Client: How does a nanobody grip a site that mixes exposed aromatic and aliphatic side chains with small polar residues, bare backbone and scattered charges?

Consultant: It has to cover the greasy parts while giving any polar group it buries a partner. The target here is UDP-N-acetylglucosamine transferase subunit ALG13 from Nematocida ausubeli. All structures and binding effects are computed predictions, with no experimental measurement behind them.

Client: The target sequence is MRLVITTGSFGFNQLIDRIILSIDIISLQYNEIYIQYGMKEPESLKNLCLDGIPVRIHKVRYYSDINEFVMGADLIITHGGTGTVISLLGNTSLLGNIPFIVIPNKELINNHQVEYCDSISSDIFVSDLDSVVNDILKGGVQKRRLGLSESLWAEEIMPYL

The starting nanobody is EVQLVESGGGLVQPGGSLRLSCAASGRTSRLNEVGWFRQAPGQEREFVALIVWSSGGTDYSDSAKGRFTISRDNAKNTVYLQMNSLKPEDTGVYFCAADLIGPKLGLYWGQGTQVTVSS

Modelled complex:
Amino acid sequence: MRLVITTGSFGFNQLIDRIILSIDIISLQYNEIYIQYGMKEPESLKNLCLDGIPVRIHKVRYYSDINEFVMGADLIITHGGTGTVISLLGNTSLLGNIPFIVIPNKELINNHQVEYCDSISSDIFVSDLDSVVNDILKGGVQKRRLGLSESLWAEEIMPYL
Amino acid sequence: EVQLVESGGGLVQPGGSLRLSCAASGRTSRLNEVGWFRQAPGQEREFVALIVWSSGGTDYSDSAKGRFTISRDNAKNTVYLQMNSLKPEDTGVYFCAADLIGPKLGLYWGQGTQVTVSS
């Protein structure tokens, strides 16, 4: 299976470090991993030694087209930046039902990003650094159709607010 | 495409203040995240502060917290970095960087503005 990890233009090294730390376990399910690392390549990725682990790692700083980069993925892990999430949501008919997990960058104190992730958590699978490896090993989550979750939330939630 | 032009750099004494500006032009309706980075001679470029254009959410490096404030003016498509309590180790070229919402990922960089903190 193919795992795709995006970290935005500025990067999210803690997410990449967490994935690399558990690469031997993750490789049991995902034999191909694409890592987009952004502005600065983390040392864990730069110095990665696979030592007979049966996985192919493809790393890039930036992709030229997100649709091409995530094509054929079985699971997408993303840093939860508003622009990246909007890009993934904005073209659901091309991406189909590829599951994606949002990992907010909580080390950076950011009230608005925390509020954004909280507001979408029931529509999109939002997780954290401590849980991300376990979520990957579960083979992803139930796929959500983009737009369907948004309209169902409006109809189901608004009567009770 | 977006173009970024920094201004406001200069020479200042330790403990002084400067305000940097980053004016964006071009496809500014697609601005996503805008940040400030700095580079001392012989050093790698390091993160200083970041603002999320749509929400106004901000982020700071450990060295910037409590001394620097990033802000934006949506009407002018301009990002500011207010730098207070400046130290000699803050000396360097300050670069503005931005990305855009869209299928392509990457950073647009300004040309930089020099900040020198010297007694």

I number each chain sequentially, without an antibody scheme. Substitutions are always in the binder, and each mutant is compared with the parent, the best design so far. Does A97V+L105F weaken binding?

Consultant: Yes, the prediction is much weaker, with no reliable pose. Binder A97 only grazes target F10, but CDR3's L105 nestles among target G8, S9, Q36, Y62 and Y63. A ring may not fit there, though valine could share the blame.

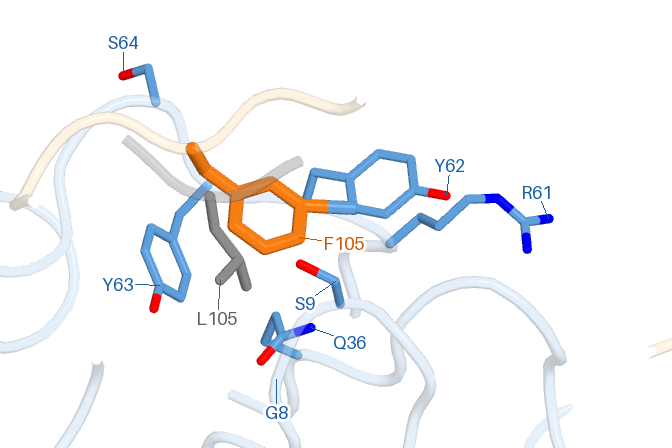
L105F near target Q36, Y62 and Y63, with the old side chain gray, the new one orange and target residues blue. Each close-up shows one of several predicted models, with close polar atoms joined by dashes; the text follows the consensus of the predictions, so the two can differ.

Client: Is S54I+D59I, in CDR2, favourable?

Consultant: Yes, it is predicted favourable and becomes the parent. Serine hardly reaches target T82, whereas I54 packs against target Y160. Binder I59 keeps aspartate's contact with target L108 but gives up a hydrogen bond to the target's I109 backbone. Added nonpolar contact may help, though neither substitution is isolated.

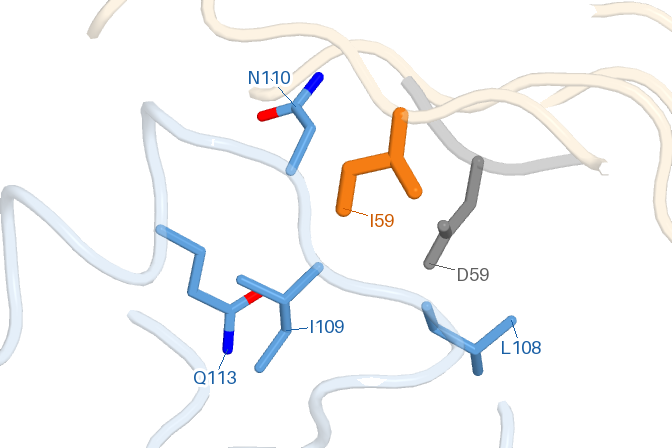
D59I beside target L108 and I109.

Client: Will L31N+D99Q+L107I bind worse?

Consultant: Yes, far worse in the model, which finds no convincing placement. Binder L31 has no stable contact, but in the parent's CDR3, D99 hydrogen-bonds to target S9 and L107 lies against target S9, F10, M39 and Y62. Disturbing either could matter.

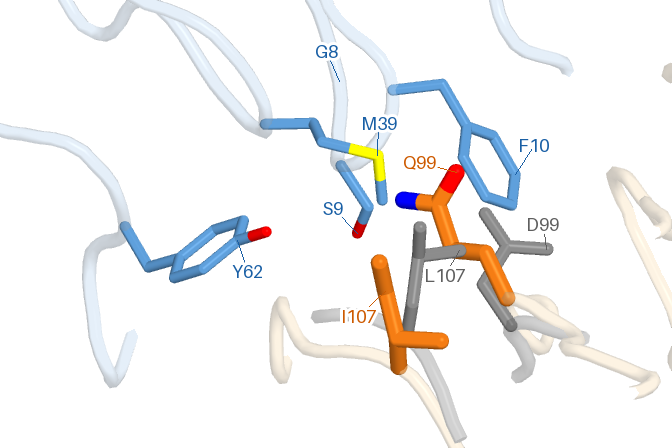
L107I and D99Q near target S9, F10 and M39.

Client: Does L31I+I59D make a weaker binder?

Consultant: Yes, it is predicted weaker. Binder position 31 still lacks steady contact. The restored aspartate touches target L108 but sits near target E107, suggesting charge repulsion. Binder E44 also loses its salt bridge to target K40, and binder L107 its packing on target M39.

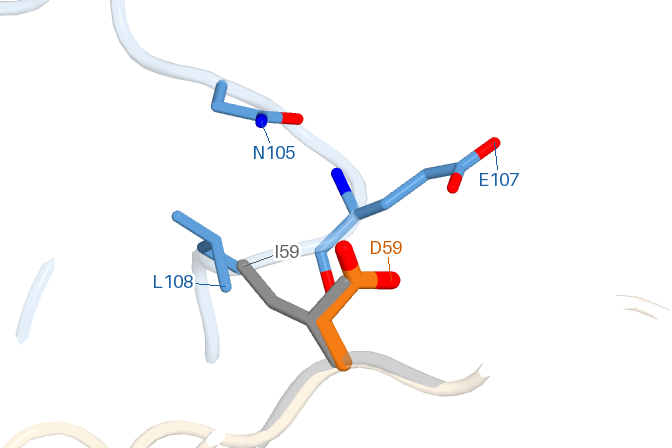
I59D near target E107 and L108, with the old binder overlaid on the new pose.

Client: Is L105E+G106E a favourable change?

Consultant: No, it is computed to be highly unfavourable, without a trustworthy pose. The parent's leucine packs against target tyrosines, and its glycine backbone hydrogen-bonds to target S9. Two carboxylates would probably be costly to bury there.

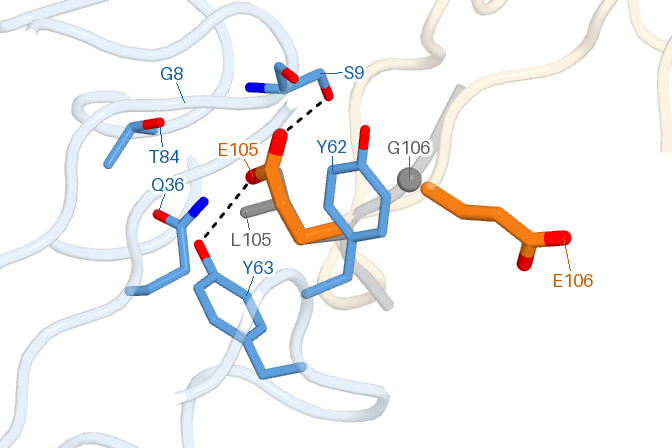
L105E and G106E near target S9, Y62 and Y63.

Client: Is R30S+G57T+D99E going to bind worse?

Consultant: Yes, the model rates it worse. Binder S30 loses arginine's faint contact with target Y160 and L161, while T57, like the glycine before it, only skims the region around target H112. Binder E99 keeps the hydrogen bond to target S9, so the contacts give no clear cause.

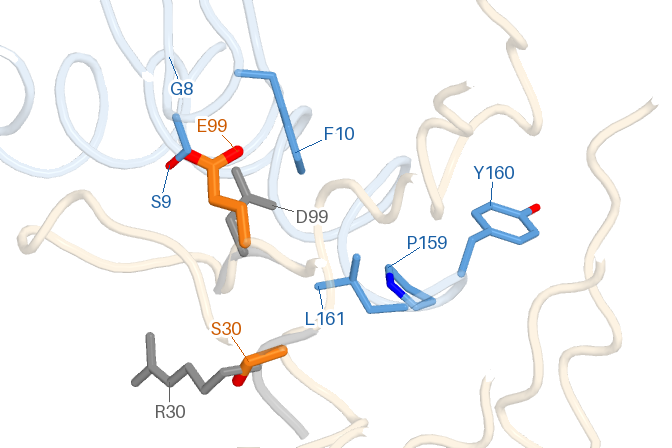
D99E and R30S with target S9, F10 and Y160.

Client: Does P103F+L107I weaken the binder?

Consultant: No, the prediction is about equivalent, and the parent stays. Binder F103 retains proline's packing on target D65 and backbone hydrogen bond to target I66, adding packing on I66. Binder I107 keeps all of leucine's partners, so it probably did not cause the L31N+D99Q+L107I collapse by itself.

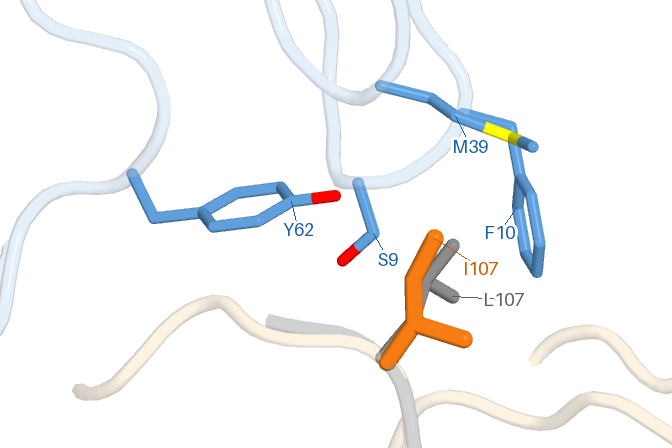
L107I among target S9, F10, M39 and Y62.

Client: Would D99S+G102P be favourable?

Consultant: No, it is predicted very unfavourable, and no dependable pose emerges. In the parent, D99 hydrogen-bonds to target S9 and the G102 backbone to target S87. Serine may fall short, and proline, which is rigid and lacks an amide hydrogen, may distort CDR3.

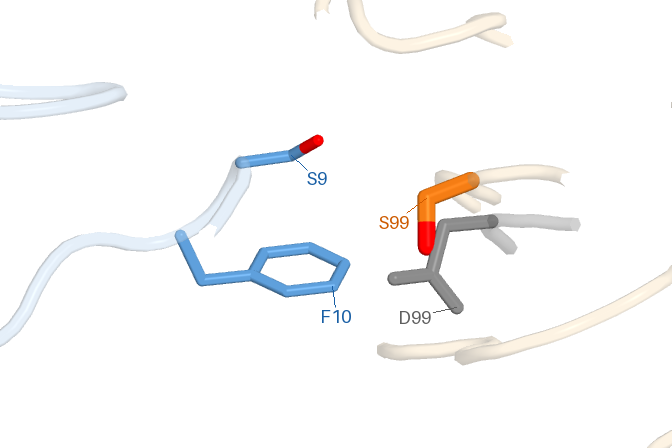
D99S beside target S9 and F10.

Client: Will D99G alone bind worse?

Consultant: Yes, predicted binding is worse. Glycine loses the hydrogen bond and packing with target S9, merely brushing it and target F10. This single substitution shows that the aspartate side chain contributes in the model, plausibly through that bond.

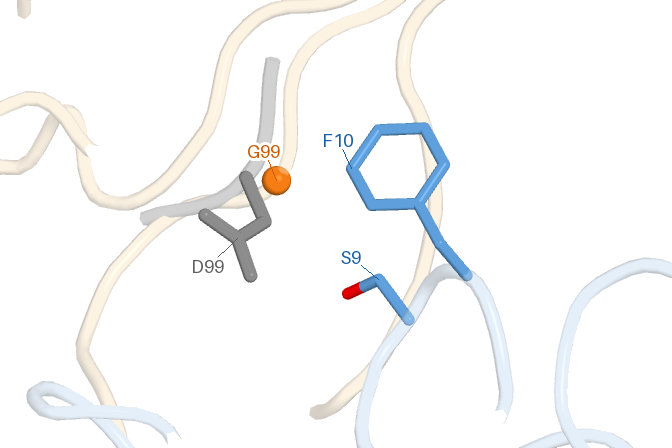
D99G next to target S9 and F10.

Client: Does S29R+I54D+I101V give a weaker binder?

Consultant: No, it is modelled as roughly equivalent, so it is not kept. Binder position 29 loses a glancing contact with target Y160, while D54 still packs on that ring. Valine loosens binder I101's hold on target G83, I86 and Y160, but binder V52 gains packing on target L108, perhaps compensating.

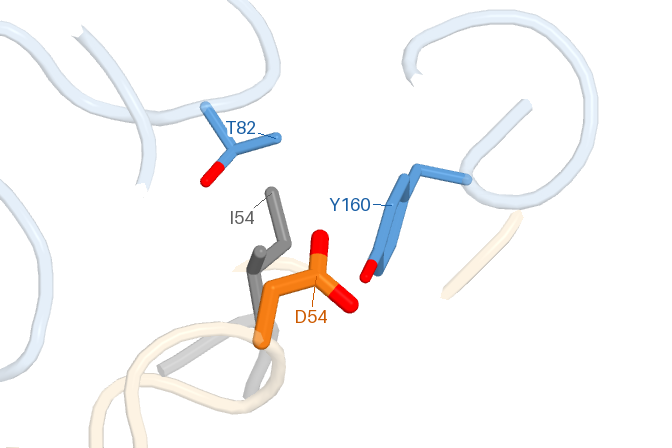
I54D near target T82 and Y160, with the old binder superimposed on the new pose.

Client: Is V52D favourable?

Consultant: Yes, it is predicted favourable, and it joins the parent. This CDR2 valine scarcely meets target T82, whereas aspartate hydrogen-bonds to both its side chain and its backbone. The substitution stands alone, and the likely reason is that a short carboxylate satisfies polar groups that valine cannot.

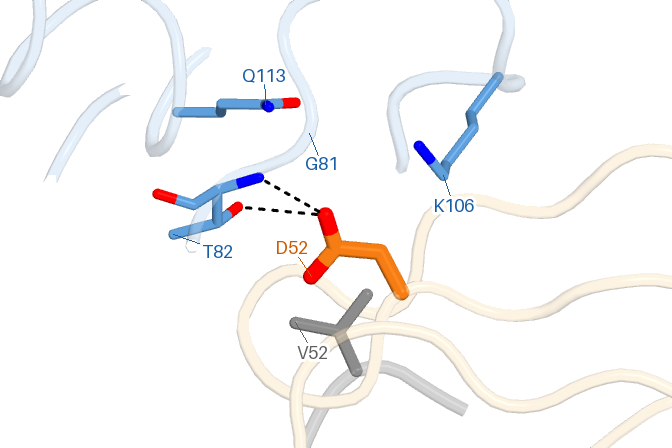
V52D with target G81, T82 and K106.

Client: Will N32P+I54E+G57W bind worse?

Consultant: Yes, far worse by prediction. In CDR1, proline replaces asparagine's hydrogen bond to the target's G83 backbone with simple packing. Binder E54 keeps target T82 but loses Y160, and W57 gains only grazing contacts. Binder R30's bond to the target's Y160 backbone also goes, as does binder I101's packing on target G83. Several losses probably add up.

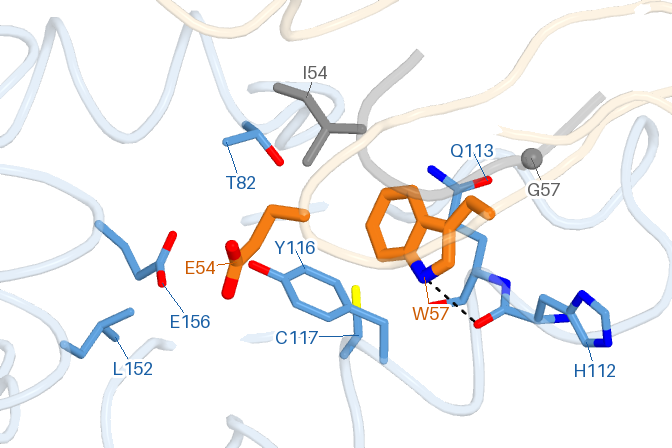
G57W and I54E near target T82, H112 and Y116.

Client: Does D52G+S55G weaken binding?

Consultant: Yes, the computed binding is weaker. Binder G52 gives up the hydrogen bonds to target T82, and G55 loses serine's packing on target Q113. That fits the value of D52, although both removals may count.

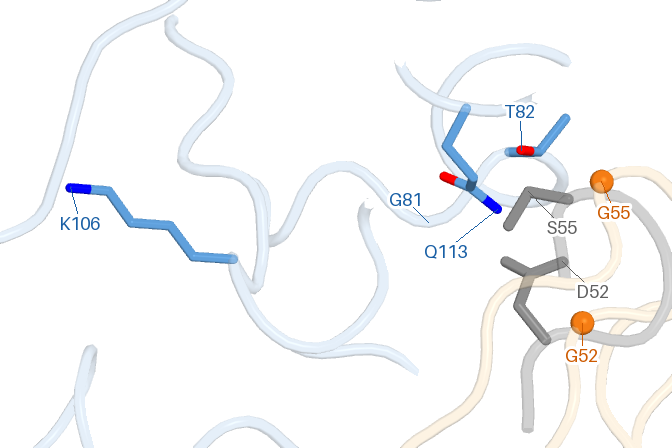
S55G and D52G near target T82 and Q113.

Client: Is S29F+L31I+K104A a favourable change?

Consultant: Yes, the model favours it, and all three carry forward. Neither F29 nor I31 in CDR1 touches the target steadily, binder A104 packs on target S64 as lysine does, and binder I101 loses its packing on target G83. These contacts do not explain the gain. Since L31I appears here too, I59D looks the likelier culprit in L31I+I59D.

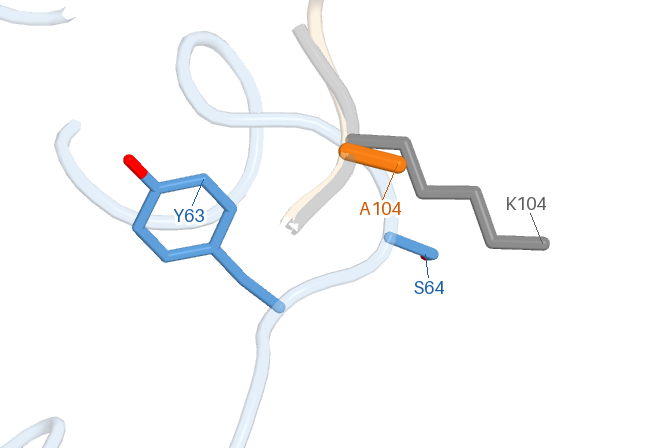
K104A beside target Y63 and S64.

Client: Is R30Y+D52L+P103S going to bind worse?

Consultant: Yes, it is predicted far worse, in a shifted pose. Binder Y30 loses arginine's hydrogen bond to the target's P159 backbone and its packing on target Y160. Leucine cannot reproduce D52's bonds to target T82, and binder S103 loses the backbone bond to target I66. Salt bridges from binder E33 to target K106 and binder E44 to target K40 vanish, and new contacts elsewhere apparently cannot compensate.

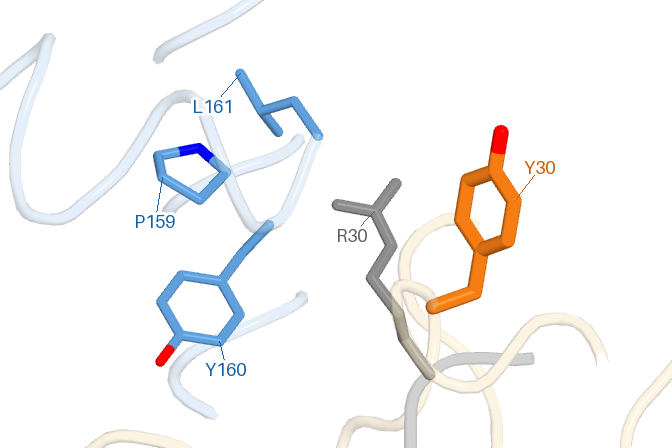
R30Y near target P159, Y160 and L161.

Client: Does N32Y+G56Q+D99S make a weaker binder?

Consultant: Yes, much weaker in the prediction. Binder Y32 packs on target G83 without asparagine's hydrogen bond, S99 loses the bond to target S9, and Q56 adds only faint contacts. The same two salt bridges disappear, despite some gains elsewhere. The lost polar anchors are plausible causes.

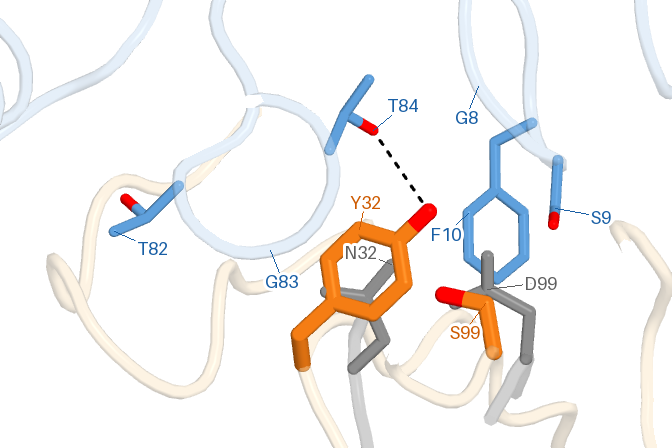
N32Y and D99S near target G83, S9 and F10.

Client: Is G106K favourable?

Consultant: No, it is predicted unfavourable. The binder's backbone hydrogen bond to target S9 is lost, as are binder E33's salt bridge to target K106 and binder R30's packing on target Y160, though some packing appears elsewhere. Glycine probably permits a close approach that a long side chain obstructs, consistent with L105E+G106E.

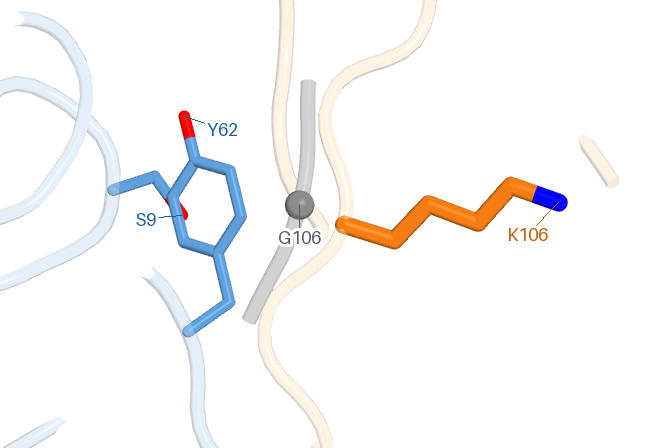
G106K near target S9 and Y62.

Client: Which design comes out best overall?

Consultant: The one carrying S29F+L31I+V52D+S54I+D59I+K104A. It is predicted to be far better than the start, with a confidently modelled interface.

Its sequence is EVQLVESGGGLVQPGGSLRLSCAASGRTFRINEVGWFRQAPGQEREFVALIDWISGGTIYSDSAKGRFTISRDNAKNTVYLQMNSLKPEDTGVYFCAADLIGPALGLYWGQGTQVTVSS

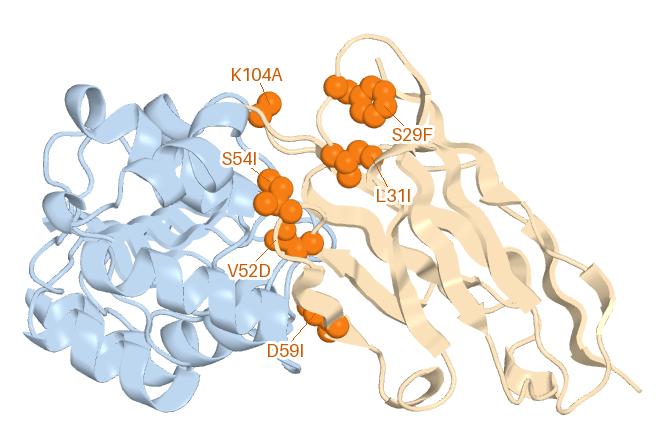
The final complex, with the target pale blue, the binder pale orange and side chains that differ from the start as orange spheres.

Client: So what does this target want from a binder?

Consultant: The predictions favour a nonpolar core edged by short hydrogen-bonding groups. Binder L105 sits against target Y62 and Y63, while binder F37, L50, L107 and W109 cover target F10 and M39. The clearest individual preferences are binder D52 for target T82, and binder D99 and G106 for target S9.

With less direct evidence, they favour binder N32 and R30 bonding to target backbone, and an uncharged, aliphatic residue at binder position 59. Binder I54 covers target Y160, though a mutant with aspartate there holds level, as does one with F103 and I107. Salt bridges from binder E33, E44 and K65 reach target K106, K40 and E107, respectively.

The predictions argue against removing the aspartates at binder positions 52 and 99 or putting a long side chain at 106. From combined substitutions only, they also discourage a ring or charge at 105, proline at 32 or 102, and an acid at 59 near target E107.